The target is the DUF2087 domain-containing protein from Cognatishimia.

Target sequence: MAQDLTPLYIADLSTFTKTLRKSLDGAPVPGHAQFMSLVARAAGFKNTQHLKAQQPEPRGLSKDTQRALRFMDAEGRMSGWPRRTQVQALCLWAIWRFLPAKQDLTEKDVNEVLKTRATFGDHVQIRRSLIENGLMKRTIDGAVYRRIERKPAEEAQLFLRALMKR

Starting minibinder sequence: QSVDEAKKTFDNQIEKMNTFDLEMFLTSVLKMISEAQIMREKNEGDKKLYKKYQKEAKKALKLLKELLDFLFENRKGEPLPVQVIL

Modelled complex:
Amino acid sequence: MAQDLTPLYIADLSTFTKTLRKSLDGAPVPGHAQFMSLVARAAGFKNTQHLKAQQPEPRGLSKDTQRALRFMDAEGRMSGWPRRTQVQALCLWAIWRFLPAKQDLTEKDVNEVLKTRATFGDHVQIRRSLIENGLMKRTIDGAVYRRIERKPAEEAQLFLRALMKR
Amino acid sequence: QSVDEAKKTFDNQIEKMNTFDLEMFLTSVLKMISEAQIMREKNEGDKKLYKKYQKEAKKALKLLKELLDFLFENRKGEPLPVQVIL
């Protein structure tokens, strides 16, 4: 029996978590319809019907986003290195989301992620570019790497949304 | 995956989860709540099963509250795609 999964894009996790958490203080165990209405409203939708009708398909994706999507395979892995730096920067966000958050990493730890999320075998280029694009930092001696915790700009958010919908 | 297993995952791994891990985990918690609620509705005529699923829903909601508190304190502003059962 198909209990179909409906995508829900949470644009702002801070707003979502605070709103939903507060809403759950009302009843000990809500019904399913009531619960999903609370979830939809916390994510910024009017109700669940609105959420279902508003399955987001970004309209008018920029040319750079369209180019970046062509460098992503069916599994969301980066399949080549784009010539354009703006396209490179977008693709790097698809890798950034797989880097462990808020912890020290060795170069080996980073390389394992890169080898999994890119199919074209140049993880050194990717690692260097993550640093150059402000998505990762490292110590001068290279002993410690750390993911930079920041929110993607609107174009990168639209790219990631389009990628995850595939 | 059971709520008890998800609680162990939360306790042991939540601090180390990347964005993709959080997507999968929050989706899993939301699904567990929905599934328990749906099964509770399907078993209104069976007092034992109704009480079982009510207890499961309570437990899953408690875990969701812990997760929401953690995310608010630790992952502010991060966009997160999830999947839900409507």

All structures and binding effects described here were computed, not measured.

The first mutant, Val84Ile, was predicted to be tolerated, scoring level with the starting design, which remained the reference. Position 84 lies in the binder's strand. Like valine, isoleucine made a backbone hydrogen bond to target Thr6 and touched Thr6, Leu8 and Met36. Both side chains are β-branched and suit a strand, and the extra methyl group found no new partner.

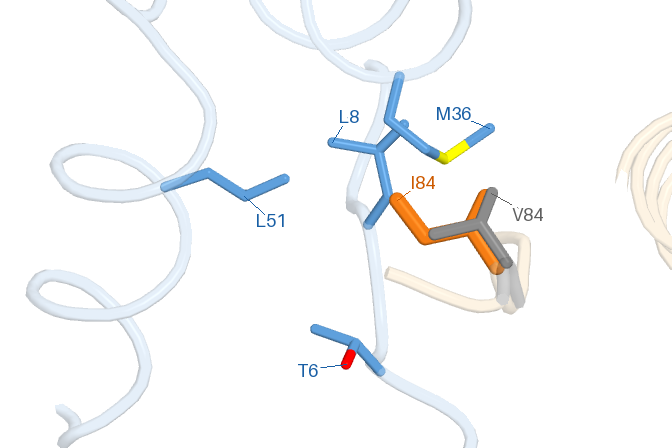
Val84Ile beside target Thr6, Leu8, Met36 and Leu51, with the old side chain gray, the new one orange and target residues blue. The close-ups each come from a single predicted structure, whose polar contacts are dashed; the text counts only contacts that most of the models share.

With Pro79Thr/Leu86Ala the modelled interface improved, and this mutant became the reference. In the loop before the strand, proline had touched target Tyr9, Ala11 and Pro152, whereas threonine met Ala11, Lys151 and Gln157. The C-terminal leucine had reached target Thr6, Met36, Thr48, Leu51 and Lys52, of which alanine kept only Lys52. The contacts did not readily explain the gain, and neither mutation could be credited alone.

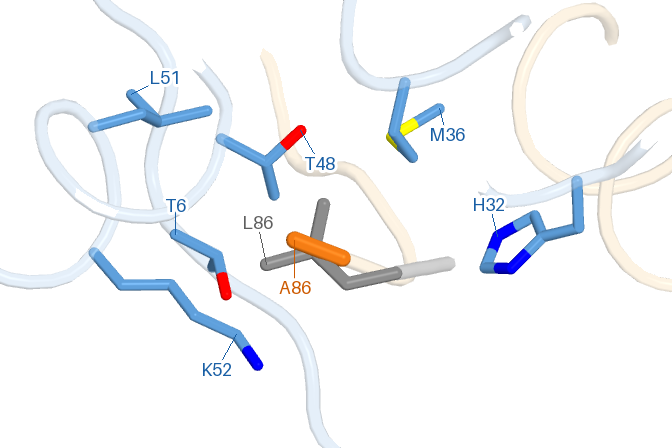
Leu86Ala with target Thr6, Met36, Thr48, Leu51 and Lys52.

Leu71Trp/Val82Trp scored far below the reference. In helix 3, Trp71 retained leucine's contacts with target Leu13 and Thr17. In the strand, however, Val82 had paired with the backbone of target Leu8 and nestled against Leu8 and Ile10, while Trp82 gave this up and touched Lys151. The binder shifted as a whole, suggesting that the original fit could not accommodate both indole rings.

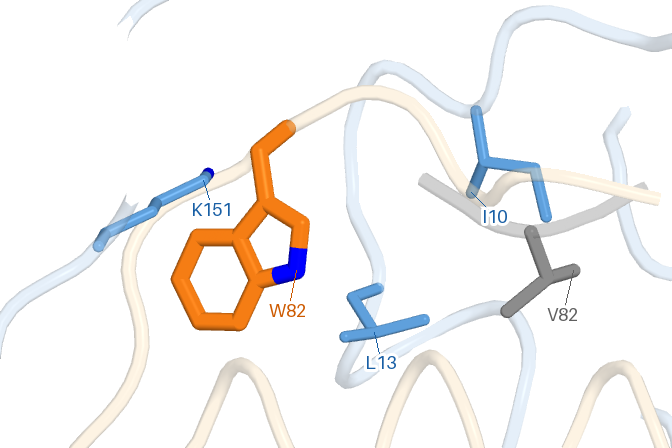
Val82Trp with target Ile10, Leu13 and Lys151, the old binder superimposed on the new pose.

The predicted effect of Arg75Val/Val82Tyr was negative. Valine removed a loop charge close to target Arg147 and touched Leu13, while tyrosine preserved the strand contacts and also reached target Val39. Elsewhere, binder Asn18 left target Arg97 and Phe98, and binder Gln13 and Lys16 picked up the loop around target Ala101. The local changes looked harmless, although both mutants with an aromatic residue at 82 had now fared poorly.

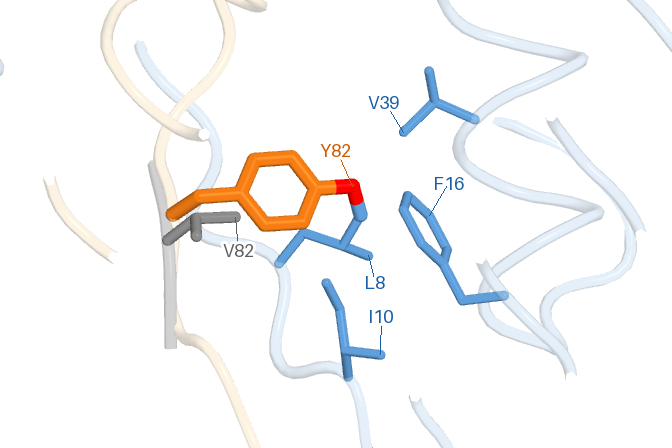
Val82Tyr with target Leu8, Ile10, Phe16 and Val39, the old binder superimposed on the new pose.

Phe72Asn/Gln83Glu was predicted to be damaging. The helix 3 phenylalanine had lain against target Ser14 and Lys18; asparagine kept Lys18 and hydrogen-bonded to Thr17, but lost Ser14. Strand position 83 touched target Leu5 either way. Losing the ring's broad surface or adding a charge could each have been responsible.

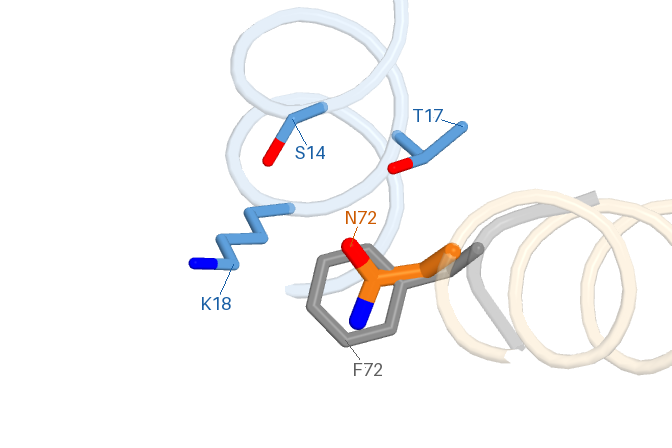
Phe72Asn with target Ser14, Thr17 and Lys18.

The modelled interface deteriorated with Leu61Glu. From helix 3, leucine had covered target Val29 and Phe35. Glutamate instead touched Leu24 and Pro28 and hydrogen-bonded to the Val29 backbone, while binder Lys58 lost Val29 and binder Gln37 lost its bond to target Pro30. A carboxylate is costly to strip of water, which probably made it a poor match for this nonpolar patch.

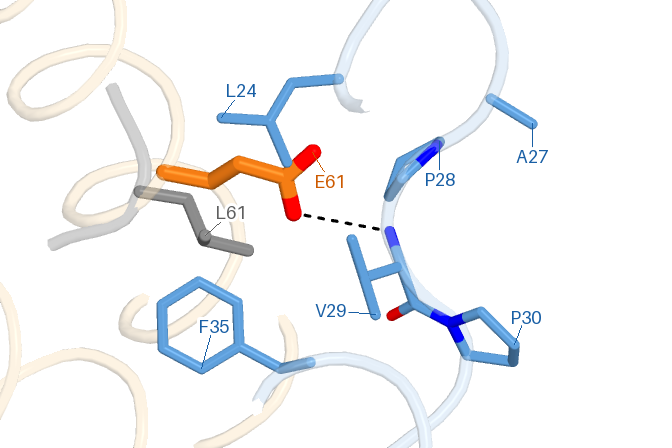
Leu61Glu with target Leu24, Pro28, Val29 and Phe35.

Glu15Phe, in helix 1, also scored below the reference. Both side chains only grazed target Gln103, so the interface contacts offered no explanation. An exposed aromatic ring may simply have suited this helix less well than a soluble glutamate.

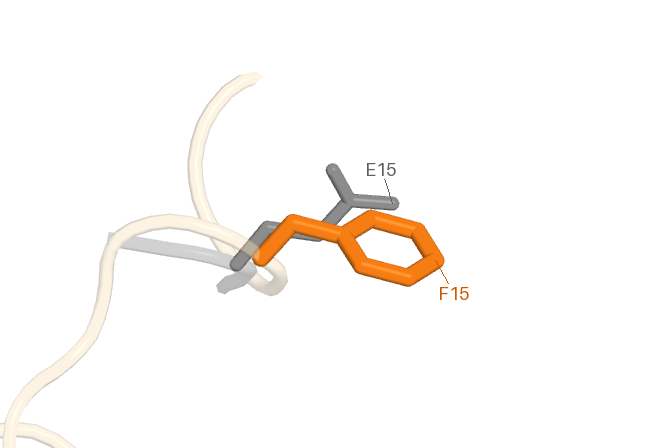
Glu15Phe, with no target residue near enough to be drawn.

For Ser34Trp/Leu80Ile the predicted effect was negative. In helix 2, serine's hydrogen bond to target His32 gave way to tryptophan lying across His32, Phe35 and Met36. In the strand, Ile80 kept leucine's backbone pairing with target Ile10 and its contact with Leu13. Farther away, binder Asn18 and Glu23 lost their interactions with target Arg97. The bulky ring was the more obvious suspect, but it was not tested alone.

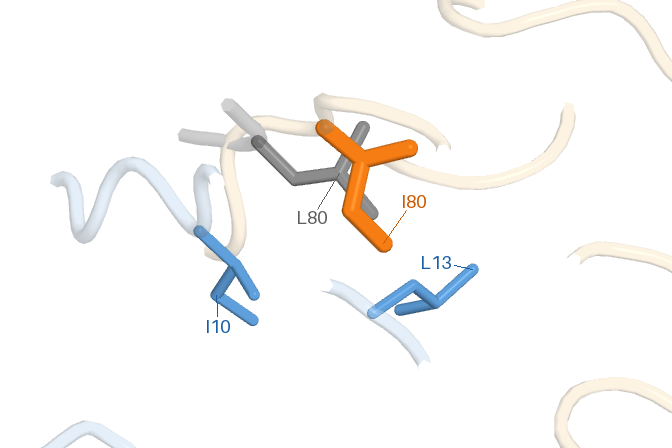
Leu80Ile with target Ile10 and Leu13.

Gln37His/Leu61Pro was predicted to be tolerated, and the reference stayed unchanged. In helix 2, glutamine had hydrogen-bonded to the backbone of target Pro30 and Gly31 and touched Phe35; histidine merely rested against Gly31 and His32. Pro61 made no lasting target contact, although binder Leu64 and Lys65 gained interactions with target Leu24. This was surprising, given proline's tendency to disrupt helices. It suggested that the earlier trouble at 61 came more from introducing glutamate than from removing leucine.

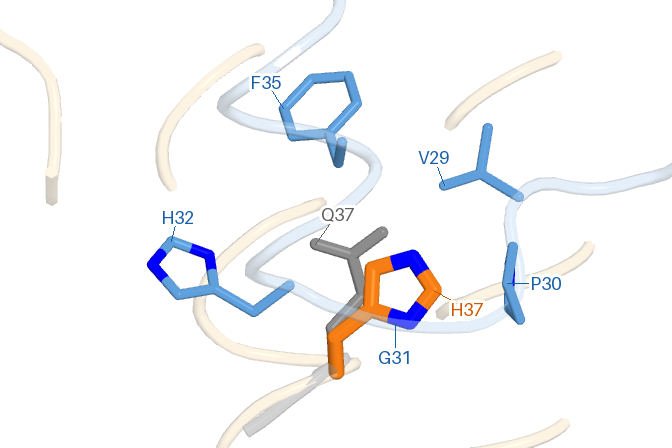
Gln37His with target Pro30, Gly31, His32 and Phe35.

Leu30Ile/Ser34Asp, both in helix 2, was predicted to be severely damaging. Isoleucine kept the contact with target Phe35 and added Val39, while aspartate still hydrogen-bonded to target His32 and also touched Met36. Binder Gln37 lost target Phe35, and binder Asn18 lost target Arg97. Partly burying a charge, or placing a β-branched residue in the helix, might have outweighed the added contacts.

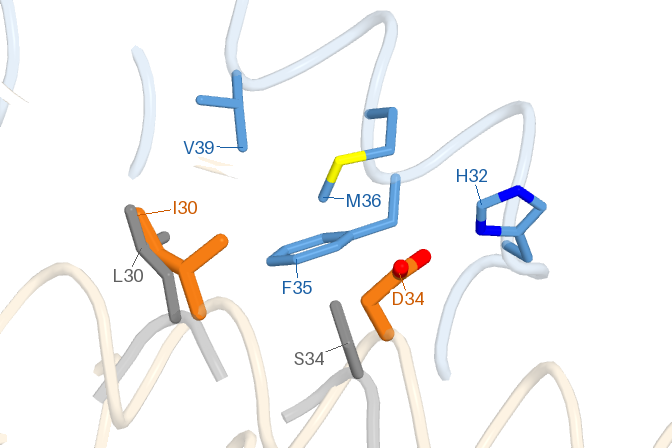
Leu30Ile/Ser34Asp with target His32, Phe35, Met36 and Val39.

Ile33Val scored about the same as the reference and was not retained. The shorter side chain still reached target Phe35 from helix 2, so isoleucine's extra methyl group appeared dispensable.

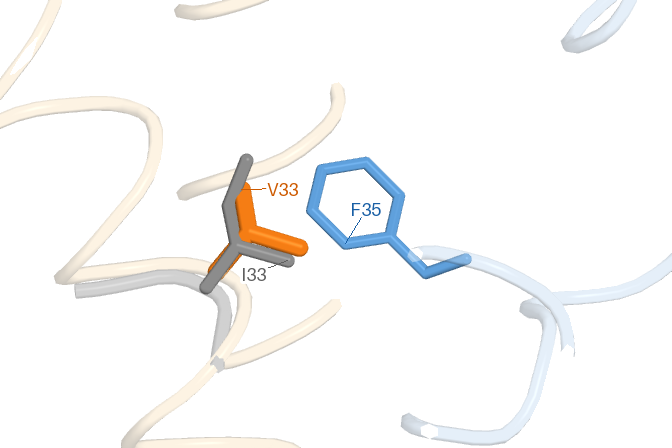
Ile33Val beside target Phe35.

Gln83Glu on its own had a negative predicted effect. The contact with target Leu5 persisted and the side chain hardly changed in shape, which pointed to the charge, or the loss of the amide's hydrogen-bond donor, as the likely cause. This mutation could therefore have accounted for the earlier Phe72Asn/Gln83Glu result, leaving the importance of Phe72 unresolved.

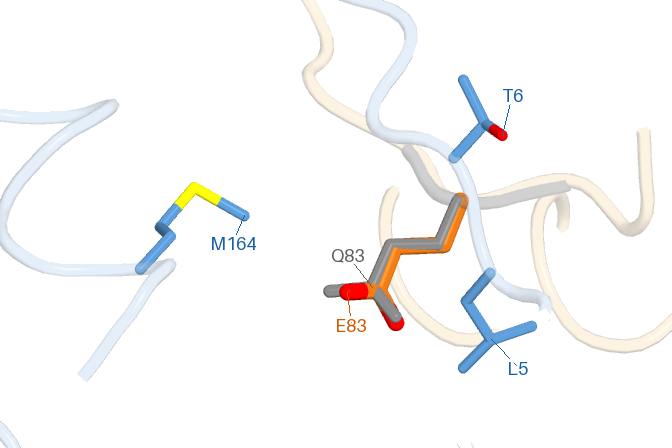
Gln83Glu with target Leu5, Thr6 and Met164.

The modelled interface deteriorated sharply with Leu26Tyr/Ile85Ser. In helix 2, leucine had only brushed target Ile10, whereas tyrosine pressed against Leu13 and Phe16 and hydrogen-bonded to Thr17. Near the C-terminus, isoleucine had touched target Gln3 and made a backbone hydrogen bond to His32; serine lost both and just grazed Pro7. Binder Asn18 and Thr19 also lost interactions with target Arg97. Crowding by the ring and a loosened tail were both plausible causes.

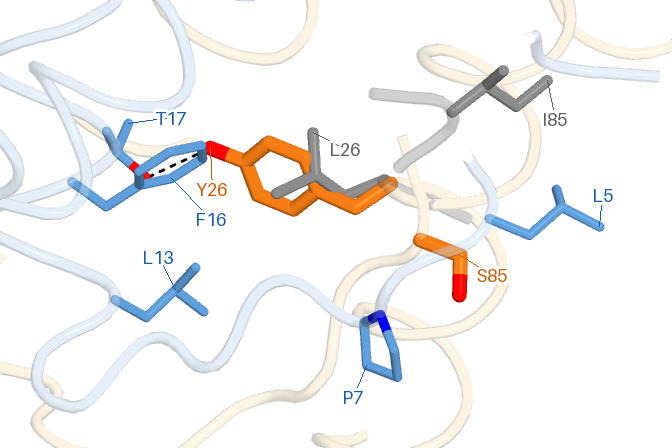
Leu26Tyr/Ile85Ser with target Leu5, Pro7, Leu13, Phe16 and Thr17, the old binder superimposed on the new pose.

Thr19Asp scored far above the reference and replaced it. At the start of helix 2, threonine had touched target Trp96 and Arg97 and hydrogen-bonded to the Arg97 backbone and to Arg147. Aspartate exchanged all this for a salt bridge with target Lys151. Binder Asn18 left target Arg97 and Phe98, while binder Gln13 engaged target Pro100, Ala101 and Gln103. Similar changes at Asn18 and Gln13 had accompanied the unfavorable Arg75Val/Val82Tyr, so the new charge seemed the better explanation. Aspartate complements this basic region of the target and can also stabilize a helix N-terminus.

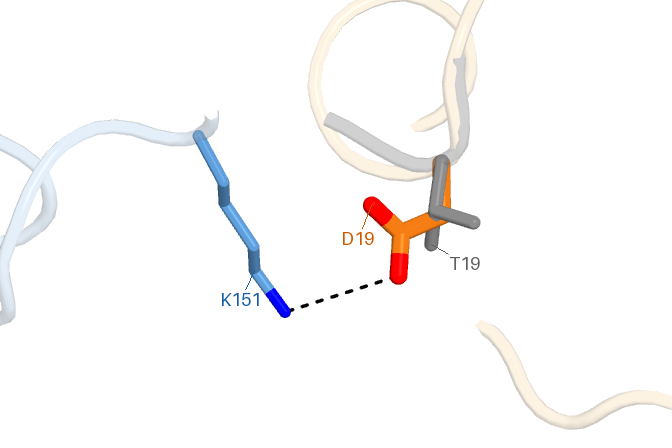
Thr19Asp with target Lys151, the old binder superimposed on the new pose.

Gln13Ser/Asp19Tyr was predicted to be damaging relative to this new reference. In helix 1, glutamine had touched target Pro100 and hydrogen-bonded to Gln103 and the Ala101 backbone, but serine was barely within reach of that loop. Tyrosine gave up the salt bridge to target Lys151 and found no stable partner. Two polar attachments disappeared together, so their separate contributions were unclear.

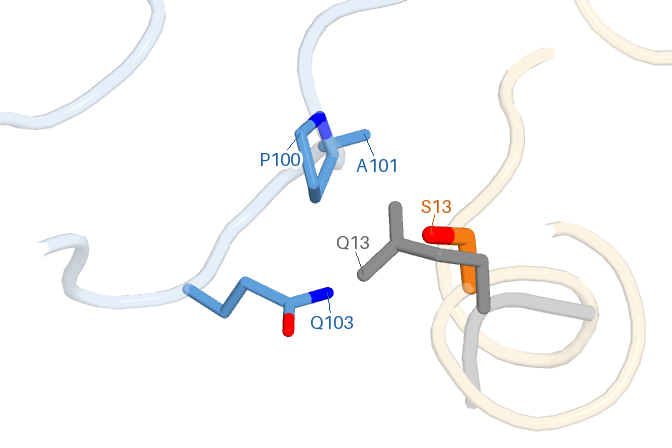
Gln13Ser with target Pro100, Ala101 and Gln103.

The predicted effect of Thr79Val/Pro81Val was strongly negative. Val79 kept target Ala11 but lost Tyr9, which Val81 now touched; proline had only skimmed Leu8, Tyr9 and Arg161. Binder Gln83 also lost its hydrogen bond to the backbone of target Arg161. These modest changes did not explain so large a drop, though proline's rigidity or threonine's hydroxyl may have helped position the strand.

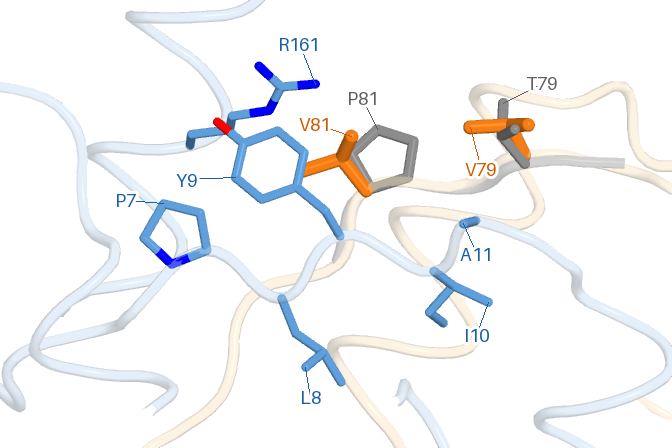
Thr79Val/Pro81Val with target Leu8, Tyr9, Ala11 and Arg161.

Phe20Ile/Glu78Thr scored below the reference. Early in helix 2, phenylalanine had fitted against target Lys151, Pro152, Gln157 and Leu160, whereas isoleucine scarcely reached Pro152. In the loop, Thr78 preserved glutamate's backbone hydrogen bond with target Leu13. Binder Gln13 also lost its hold on the target's Pro100 loop. Losing the ring was the most visible local cost, although the two mutations were not separated.

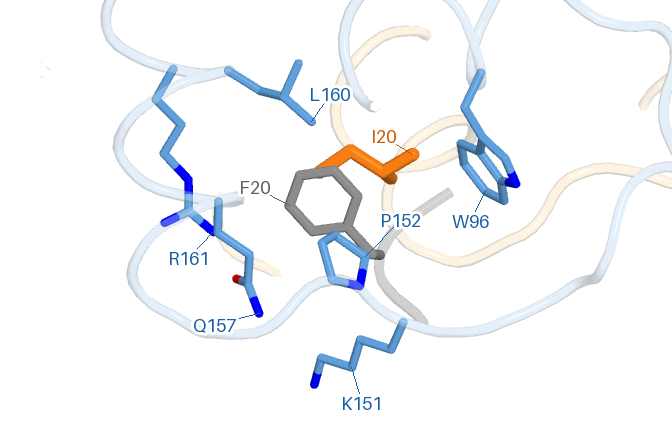
Phe20Ile with target Lys151, Pro152, Gln157 and Leu160.

With Gln13Asn the modelled interface deteriorated. Asparagine kept the hydrogen bond to target Gln103 but lost Pro100 and the Ala101 backbone. Since the amide was unchanged and serine had also fallen short of these partners, glutamine's length was probably what mattered.

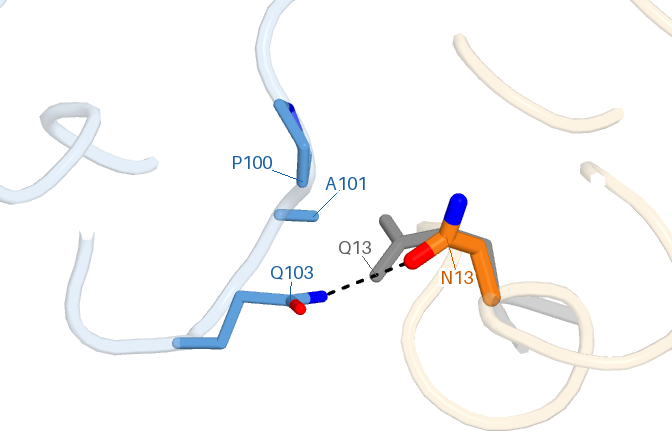
Gln13Asn with target Pro100, Ala101 and Gln103.

The best design overall was Thr19Asp/Pro79Thr/Leu86Ala, which scored far above the starting design and had a confidently predicted interface.

Final sequence: QSVDEAKKTFDNQIEKMNDFDLEMFLTSVLKMISEAQIMREKNEGDKKLYKKYQKEAKKALKLLKELLDFLFENRKGETLPVQVIA

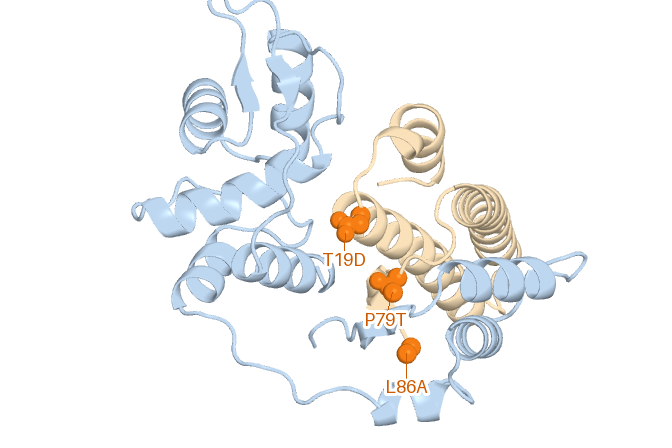
The final complex, with the target pale blue, the binder pale orange and the side chains at mutated positions 19, 79 and 86 as orange spheres.

Taken together, the predictions favored a binder that paired a strand with the target's N-terminal segment, covered its nonpolar helical surface and brought acidic residues to its basic patch. Binder Leu80, Val82 and Val84 made the backbone pairing with target Ile10, Leu8 and Thr6. Aliphatic side chains suited these positions, with valine or isoleucine at 84, neutral glutamine at 83 and Pro81 best left in place. Binder Leu30, Ile33, Leu61 and Leu64 surrounded target Phe35, with valine acceptable at 33 and small, neutral Ser34 bonding to target His32. Binder Leu68, Leu71 and Phe72 covered the target helix from Ser14 to Arg21, though none was tested alone.

The clearest predicted gain came from aspartate at 19, facing target Lys151. In the final model, binder Asp21 and Glu23 formed neighboring salt bridges with target Arg147 and Arg161, and the ring of binder Phe20 lay against target Pro152 and Leu160. Position 13 favored the long amide of glutamine to reach target Ala101 and Gln103.

The predictions argued against glutamate at 61 or 83, phenylalanine at 15 and shorter side chains at 13. With less certainty, because the mutations came in pairs, they also disfavored aspartate at 34 and large aromatic residues at 26, 34, 71 or 82, even where these added contacts.